# Tuning a minibinder against a Spirosoma dehydratase

The target is 3-hydroxyacyl-ACP dehydratase from Spirosoma.

Target sequence: MQPFLHQTGFYTIRTCTGDRQQLRATICFNRDHTIYAGHFPDRPITPGVCLYQLVKEIGMLGWQLPLRLLRAGSMKFLRLVPPTDPDIIVSLRADWTDETTVSVAATVQSGEHVAGKFQVVFSTLSYS

Starting binder: QKFFYSDFFSSYLDNPDFIKMVLEVLSEEKRKIFIELVRKYKESGGKISKEDFKILSSLLNNQ

Backbone model:
């Protein structure tokens, strides 16, 4: 799957640094993106599923690899994130169990608060 | 009658990548609920009732 949130301008990446073992990115959400008109018209809030997809896309873009979810150990949505929050920090720590399977511990932070916390296993194999 | 949210979600509920993203996150029970909401949305010509919008919003936040 392509990083479609990035491709549709849902967020922009200000920085993305790291290596195969870890990534750290700063991003900004696009408050004018059409998803916020629907979620919610009077009070735009980033959907929780989009926080997970953001983590996955930062992994795909930063490692330049496809990622397909094999298992979710946990996905926790701890705080609402308006699109106007300043630079959002996405952090991934990777544990490669083999060349094509990676266990990822990730956080999405808004300021000093963790908004999303994920423990998931991805495959880097593409079946397209 | 006056507050249908369909106009705000049409580009996403008709988008296969968005649907796939939501289904990947949801449990099997919640996937069935989401699929039914998408069917209702398409059958209504792109409309979501206020009640169904609340359910959709909960699902998008994995609740």

All structures and binding outcomes here are computational predictions, not assay results.

## 1. Y5H and F18M

Would Y5H with F18M strengthen the binder's grip on the target?

Prediction: No, it weakens the grip. The binder's loop residue Tyr5 rests against the target's Pro41, whereas histidine finds no lasting partner. In helix 2, Met18 reaches the target's Phe4 and Ile35, improving on the glancing contact of Phe18, but binder Phe8, Tyr12 and Phe53 each lose a contact. These losses may outweigh the gain. The starting binder remains the working design.

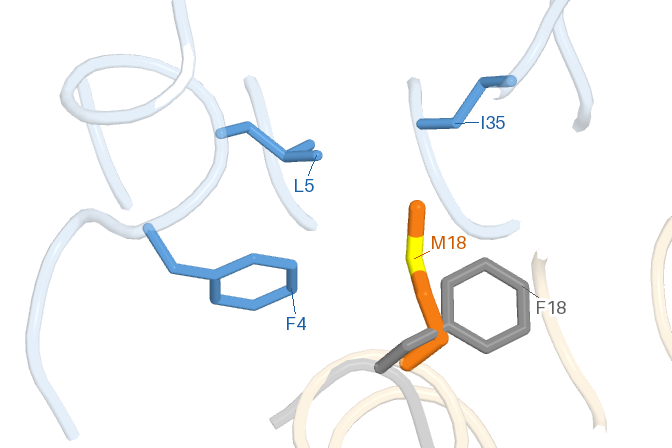
F18M near target Phe4, Leu5 and Ile35, with the old side chain gray, the new one orange and target residues blue. Only one of the repeated predictions is pictured each time, with dashes for its possible hydrogen bonds; a bond that most other predictions lack is treated as absent in the text.

## 2. D7Y

Is the D7Y candidate worse at binding than the working design?

Prediction: No, it is better. Asp7, in binder helix 1, has no consistent partner, while tyrosine lies against the target's Pro41. Aromatic rings pack well on proline, which may explain the gain despite contacts lost by binder Tyr12 and Asn62. D7Y joins the working design.

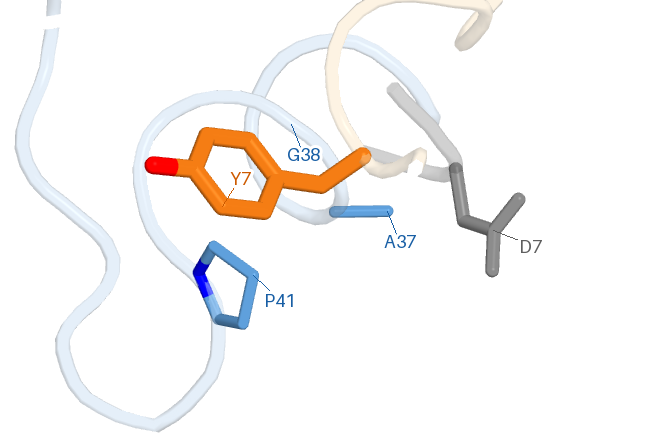
D7Y near target Ala37, Gly38 and Pro41, with the old binder overlaid on the new pose.

## 3. S57Y and N61Y

Does binding rise after S57Y and N61Y?

Prediction: No, it falls sharply. In binder helix 4, Ser57 sits against the target's Phe40, and Asn61 hydrogen-bonds to the target's His39 and Gly48 backbone. Tyr57 loses its contact, while Tyr61 trades both bonds for packing on target His39, Ile45, Thr46 and Pro47. Added bulk seems a poor substitute for well-placed polar groups. Neither mutation is kept.

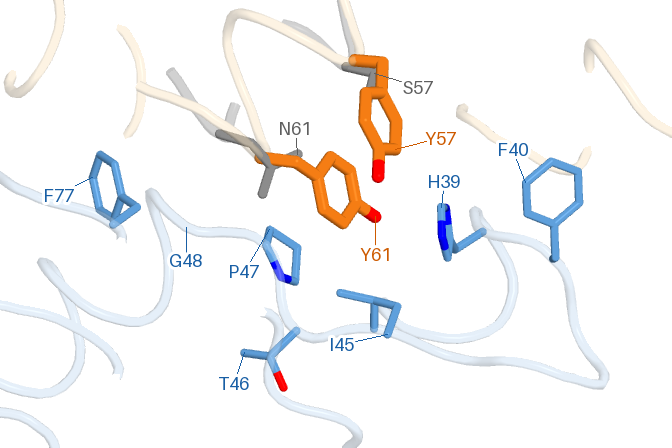
N61Y and S57Y near target His39, Phe40, Pro47 and Gly48.

## 4. M21V and V22T

Would M21V with V22T disrupt binding?

Prediction: Yes, severely, and the model cannot place the binder reliably. Met21 in binder helix 2 spans the target's Phe4, Val49, Cys50 and Gln53, while its neighbor Val22 only grazes target Val49. Valine probably lacks methionine's reach, and threonine adds polarity beside a nonpolar patch. The working design stands.

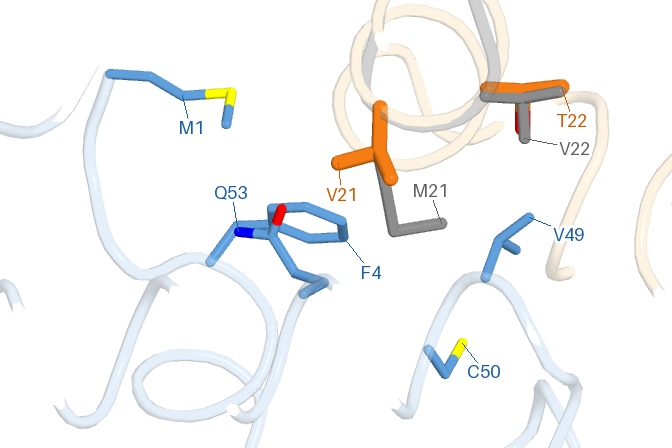
M21V and V22T overlaid on the earlier pose, near target Phe4, Val49, Cys50 and Gln53.

## 5. F4L and F53Y

Would F4L with F53Y tighten the grip?

Prediction: Yes, it strengthens binding. The binder's loop position 4 has no regular target contact before or after. In helix 4, Phe53 leans on the target's Phe40, whereas Tyr53 hydrogen-bonds to the target's Gly38 backbone. Binder Tyr12 also gains a bond to the target's Ile35 backbone. The added hydroxyl is a plausible cause, although the two mutations are not tested apart. Both enter the working design.

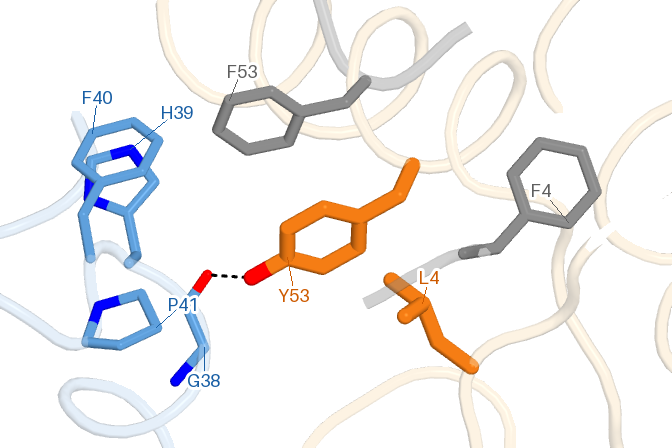
F53Y and F4L, with target Gly38, His39, Phe40 and Pro41.

## 6. Y7L and D17I

Does the Y7L, D17I candidate bind less well than the working design?

Prediction: Yes, it is much worse, with no dependable pose. In the working design, binder Tyr7 now lies against the target's Thr34, and Asp17 in helix 2 against the target's Phe4. Isoleucine might seem a natural partner for phenylalanine, but the pair removes both a ring and a charge, and the contacts do not reveal which matters. Both are dropped.

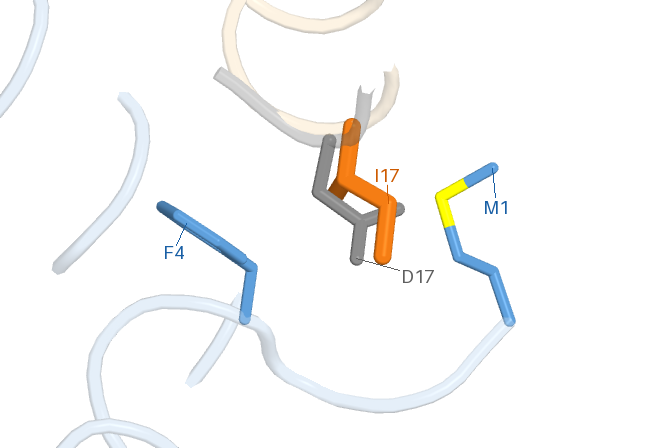
D17I near target Met1 and Phe4.

## 7. F8L and L60Y

Does binding increase with F8L and L60Y?

Prediction: No, it drops steeply. Phe8 in binder helix 1 covers the target's Thr34, Ala37 and Gly38, while leucine only brushes the last two. In helix 4, Tyr60 retains Leu60's backbone bonds to target Gly48 and Val49 and its contact with His39, but stops packing on Val49. Poorer nonpolar fit at both sites may be responsible. Neither is retained.

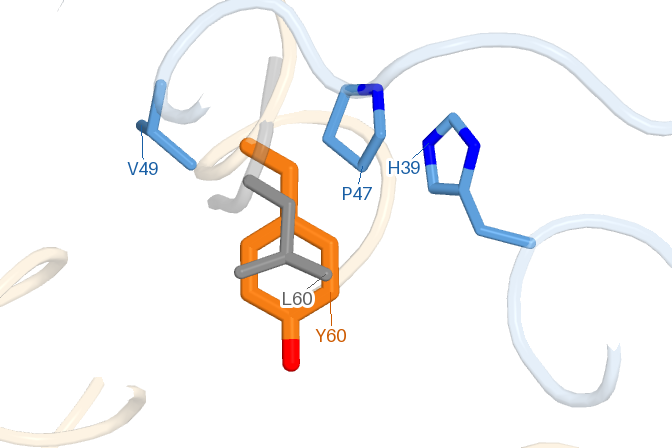
L60Y near target His39, Pro47 and Val49.

## 8. Y7Q and E24Y

Would Y7Q with E24Y interfere with binding?

Prediction: Yes, greatly, leaving the binder's position uncertain. Glu24 in binder helix 2 forms a salt bridge with the target's Lys56, hydrogen-bonds to its Tyr52 and Leu69 backbone, and packs against both. Neutral tyrosine cannot supply that salt bridge, and glutamine removes the binder's ring from target Thr34. Either could contribute. The working design is unchanged.

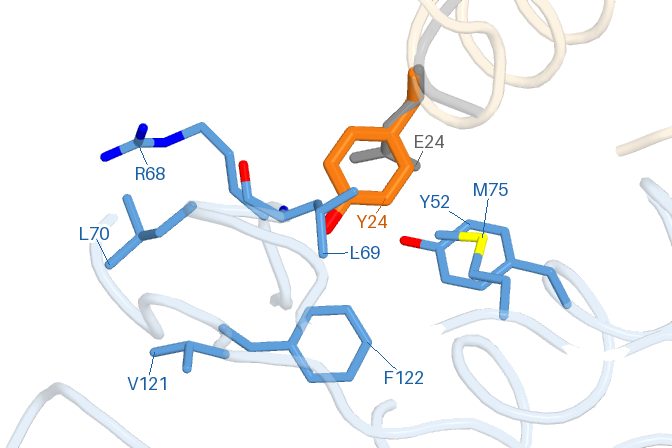
E24Y overlaid on the earlier pose, near target Tyr52, Arg68, Leu69 and Met75.

## 9. Y12F and N61K

Would Y12F with N61K give a firmer hold?

Prediction: No, it weakens the hold considerably. Tyr12 in binder helix 1 bonds to the target's Ile35 backbone and packs on Ile35 and Gly38. Phenylalanine, lacking the hydroxyl, meets target Pro47 instead as the binder shifts. Lys61 only skims target Gly48, losing both of asparagine's bonds. These polar links probably help hold the binder in register. Both mutations are discarded.

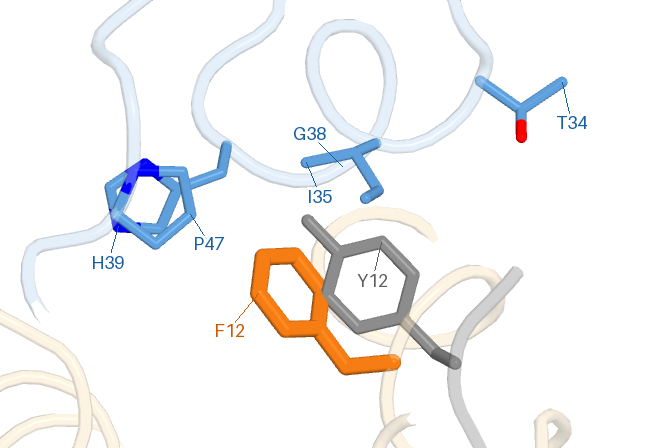
Y12F near target Ile35, Gly38, His39 and Pro47.

## 10. Y7I and Y53N

Is the Y7I, Y53N candidate a poorer binder than the working design?

Prediction: Yes, by a wide margin. Binder Ile7 loses tyrosine's contact with target Thr34, and Asn53 loses the bond to the target's Gly38 backbone. Asparagine can donate hydrogen bonds but is probably too short here. The pose moves, and binder Ser11 and Tyr12 lose their bonds too. Both tyrosines stay.

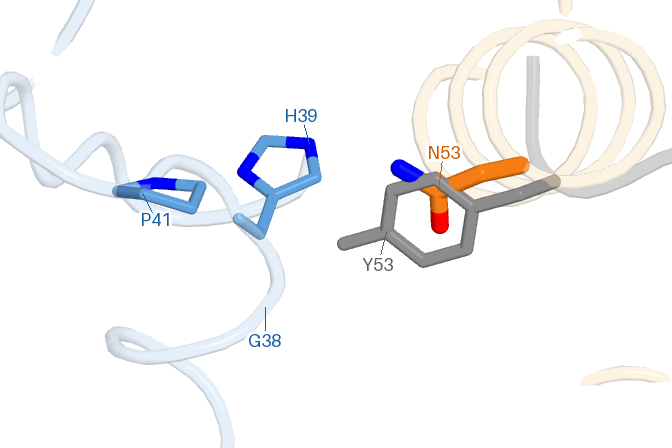
Y53N near target Gly38, His39 and Pro41.

## 11. F8P and E24A

Does binding climb after F8P and E24A?

Prediction: No, it falls a long way, and no trustworthy pose emerges. Proline removes the binder's ring from target Ala37 and Gly38 and may distort helix 1. Alanine has no carboxylate to offer target Lys56, Tyr52 or Leu69. The pair is set aside.

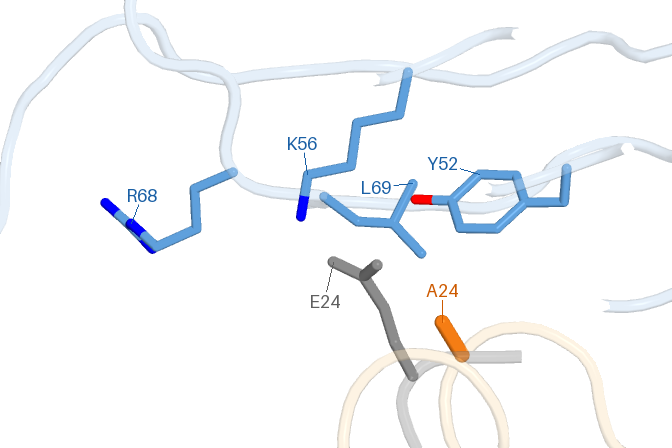
E24A near target Tyr52, Lys56, Arg68 and Leu69.

## 12. F18V

Would F18V disturb binding?

Prediction: Yes, binding is weakened. Binder Val18 packs on the target's Phe4, which Phe18 hardly reaches in the working design. Elsewhere, binder Ser11 moves its bond to the backbone of target Thr34, and Leu60 loses contact with target Val49. The local contact does not explain the decline, so perhaps the larger ring supports the binder's own fold. Phe18 stays.

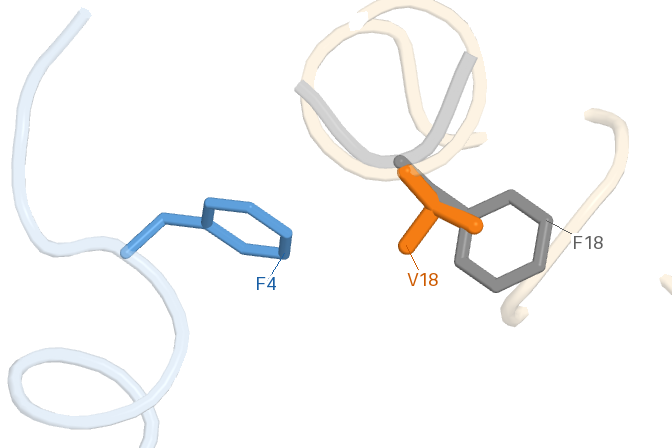
F18V near target Phe4.

## 13. S11T and N15V

Would S11T with N15V strengthen the interaction?

Prediction: No, it weakens it greatly, without a reliable pose. Ser11 in binder helix 1 hydrogen-bonds to and rests on the target's Thr34, while loop residue Asn15 just brushes the target's Phe4. Threonine keeps a hydroxyl, but both replacements branch close to the backbone, which might strain the helix and the following turn. Neither is adopted.

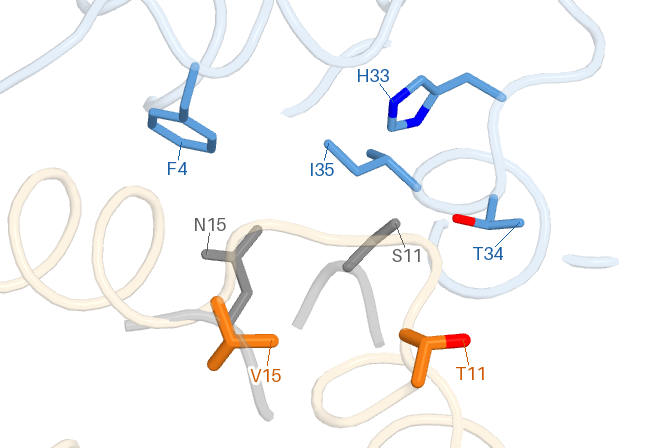
S11T and N15V overlaid on the earlier pose, near target Phe4, His33, Thr34 and Ile35.

## 14. F8L and E24L

Does the F8L, E24L candidate bind worse than the working design?

Prediction: Yes, far worse. Binder Leu8 meets target Ile35 in place of Thr34, Ala37 and Gly38. Leu24 makes only marginal contact with target Leu69, losing the salt bridge and hydrogen bonds. Similar size apparently cannot replace glutamate's chemistry, though F8L may share the blame. The working design holds.

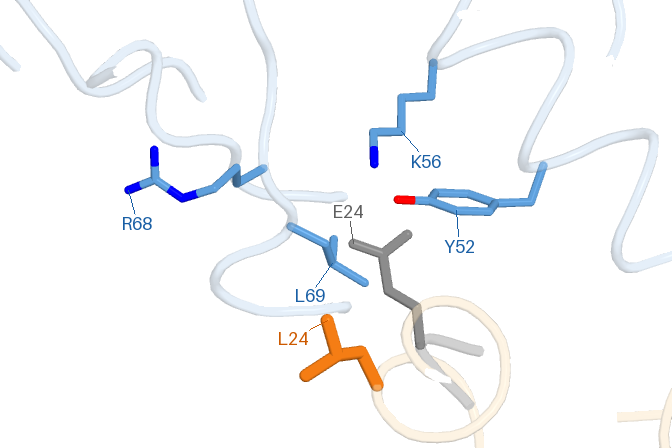
E24L near target Tyr52, Lys56, Arg68 and Leu69.

## 15. F8M and E24F

Does binding go up with F8M and E24F?

Prediction: No, it declines sharply, and the pose is unresolved. Methionine replaces the binder's flat ring over target Ala37 and Gly38 with a flexible chain. Phenylalanine could in principle stack on target Tyr52, but cannot pair with the charge of Lys56. Both changes plausibly hurt, and neither is kept.

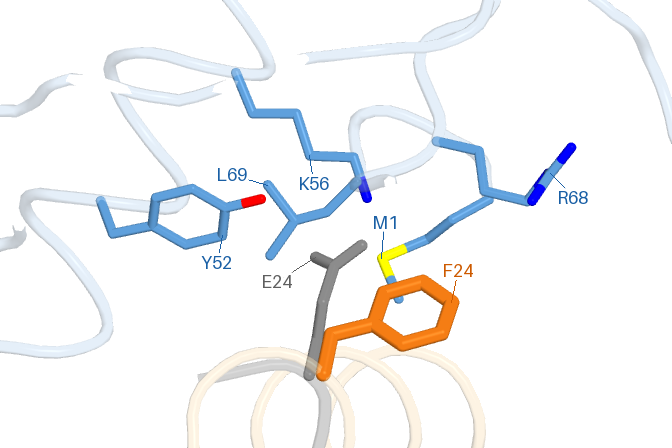
E24F overlaid on the earlier pose, near target Tyr52, Lys56, Arg68 and Leu69.

## 16. E24S and V25P

Would E24S with V25P upset binding?

Prediction: Yes, heavily, and the model settles on no clear pose. Serine is polar but lacks the charge and reach of binder Glu24. Next door, Val25 nestles against the target's Val49, Tyr52 and Met75, and proline there may kink helix 2. Both original residues remain.

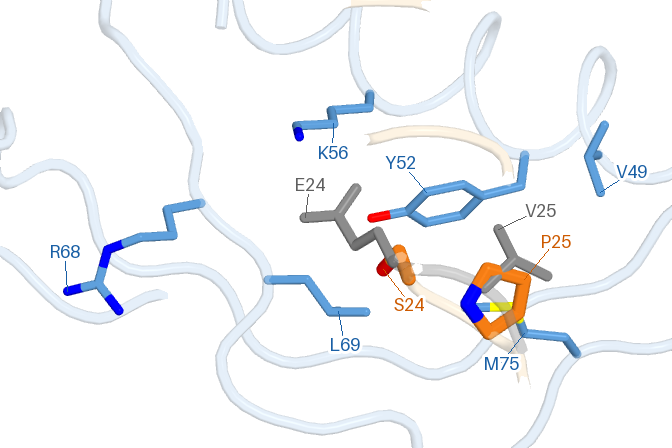
E24S and V25P overlaid on the earlier pose, near target Val49, Tyr52, Lys56, Leu69 and Met75.

## 17. F18Y and L59R

Would F18Y with L59R improve the grip?

Prediction: No, it loosens it greatly. Binder Tyr18 touches more than phenylalanine does, reaching target Phe4, Ile35 and Val49. In helix 4, Arg59 gives up leucine's faint contact with Val49. The pose shifts, breaking the bonds from binder Ser11 to target Thr34 and from binder Glu24 to target Tyr52. The new packing may come at the expense of alignment. The pair is not carried forward.

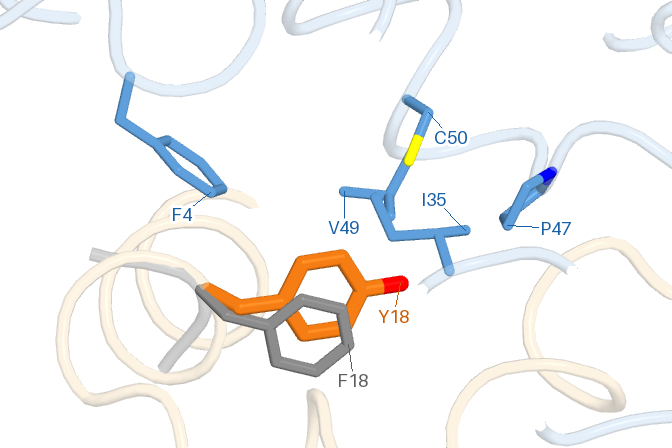
F18Y near target Phe4, Ile35, Pro47, Val49 and Cys50.

## 18. F8W and Y53L

Is the F8W, Y53L candidate weaker than the working design?

Prediction: Yes, it is worse. Binder Trp8 still covers target Ala37 and Gly38 and adds a bond to the Ile35 backbone, but Leu53 cannot reproduce tyrosine's bond to target Gly38. The decline is milder than in the other candidates that replace Phe8, hinting that a ring suits this position, though the accompanying mutations differ. Neither is taken up.

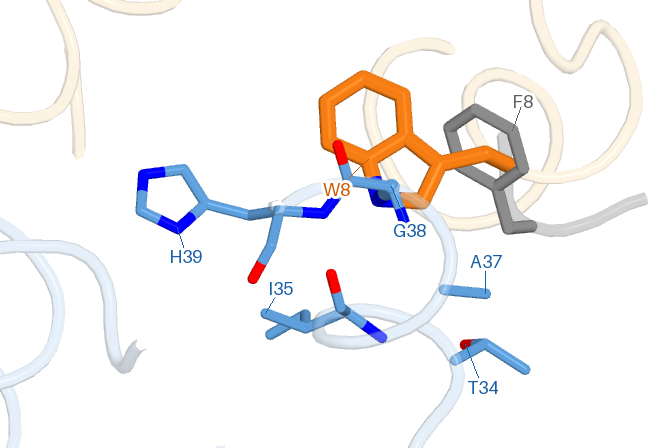
F8W near target Thr34, Ile35, Ala37 and Gly38.

## 19. S57T and N62L

Does binding rise after S57T and N62L?

Prediction: Yes, it rises. Binder Thr57 preserves serine's contact with the target's Phe40. In the binder's terminal loop, Asn62 touches only target Phe77, whereas leucine reaches Val49, Met75 and Phe77. Covering this nonpolar patch probably outweighs packing lost by binder Met21, Glu24 and Leu60, although S57T may also contribute. Both join the working design.

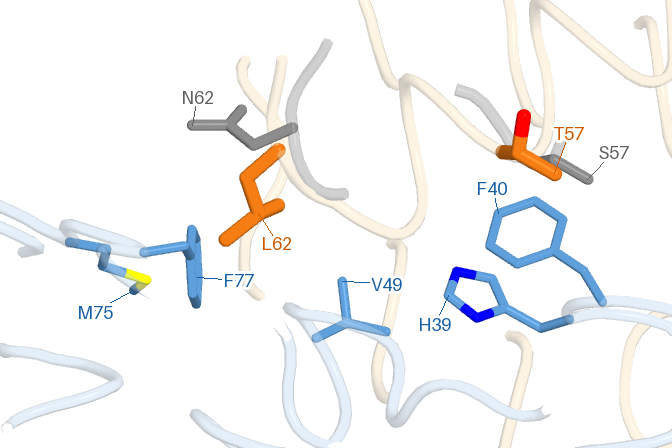
N62L and S57T near target Phe40, Val49, Met75 and Phe77.

## What this target wants from a binder

The best design overall carries F4L, D7Y, F53Y, S57T and N62L. It is predicted to bind far better than the starting binder, with a confidently modelled interface.

Final binder: QKFLYSYFFSSYLDNPDFIKMVLEVLSEEKRKIFIELVRKYKESGGKISKEDYKILTSLLNLQ

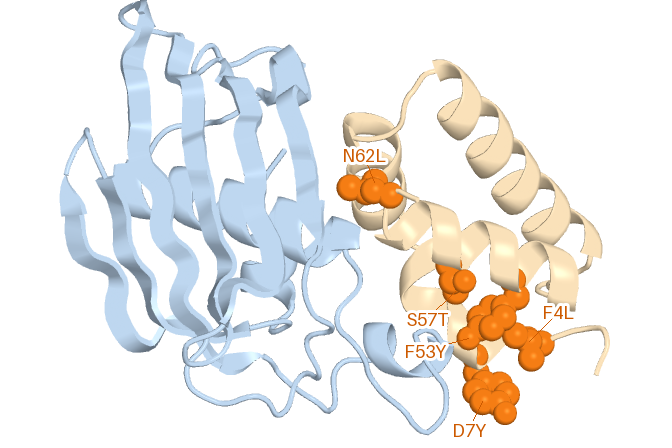
The final complex, with the target pale blue, the binder pale orange and side chains that differ from the start shown as orange spheres.

Along the target's stretch from Thr34 to Pro41, the predictions favor rings and well-placed hydroxyls: binder Phe8 for packing, and Ser11, Tyr12 and Tyr53 for hydrogen bonds. Binder Tyr7 is the only gain shown by a lone mutation, though it has no steady contact in the final model.

Over the target's Phe4, Val49, Met75 and Phe77, they favor nonpolar side chains at binder Phe18, Met21, Val25, Leu60 and Leu62. They also favor a small residue at binder position 57 beside target Phe40, and two polar anchors: binder Glu24 facing target Lys56, Tyr52 and Leu69, and binder Asn61 facing target His39 and Gly48.

The predictions argue against removing those anchors or rings, placing proline in the contacting helices, and pursuing extra packing at the cost of existing hydrogen bonds. Because most mutations come in pairs, these preferences are firmer as a pattern than for any single position.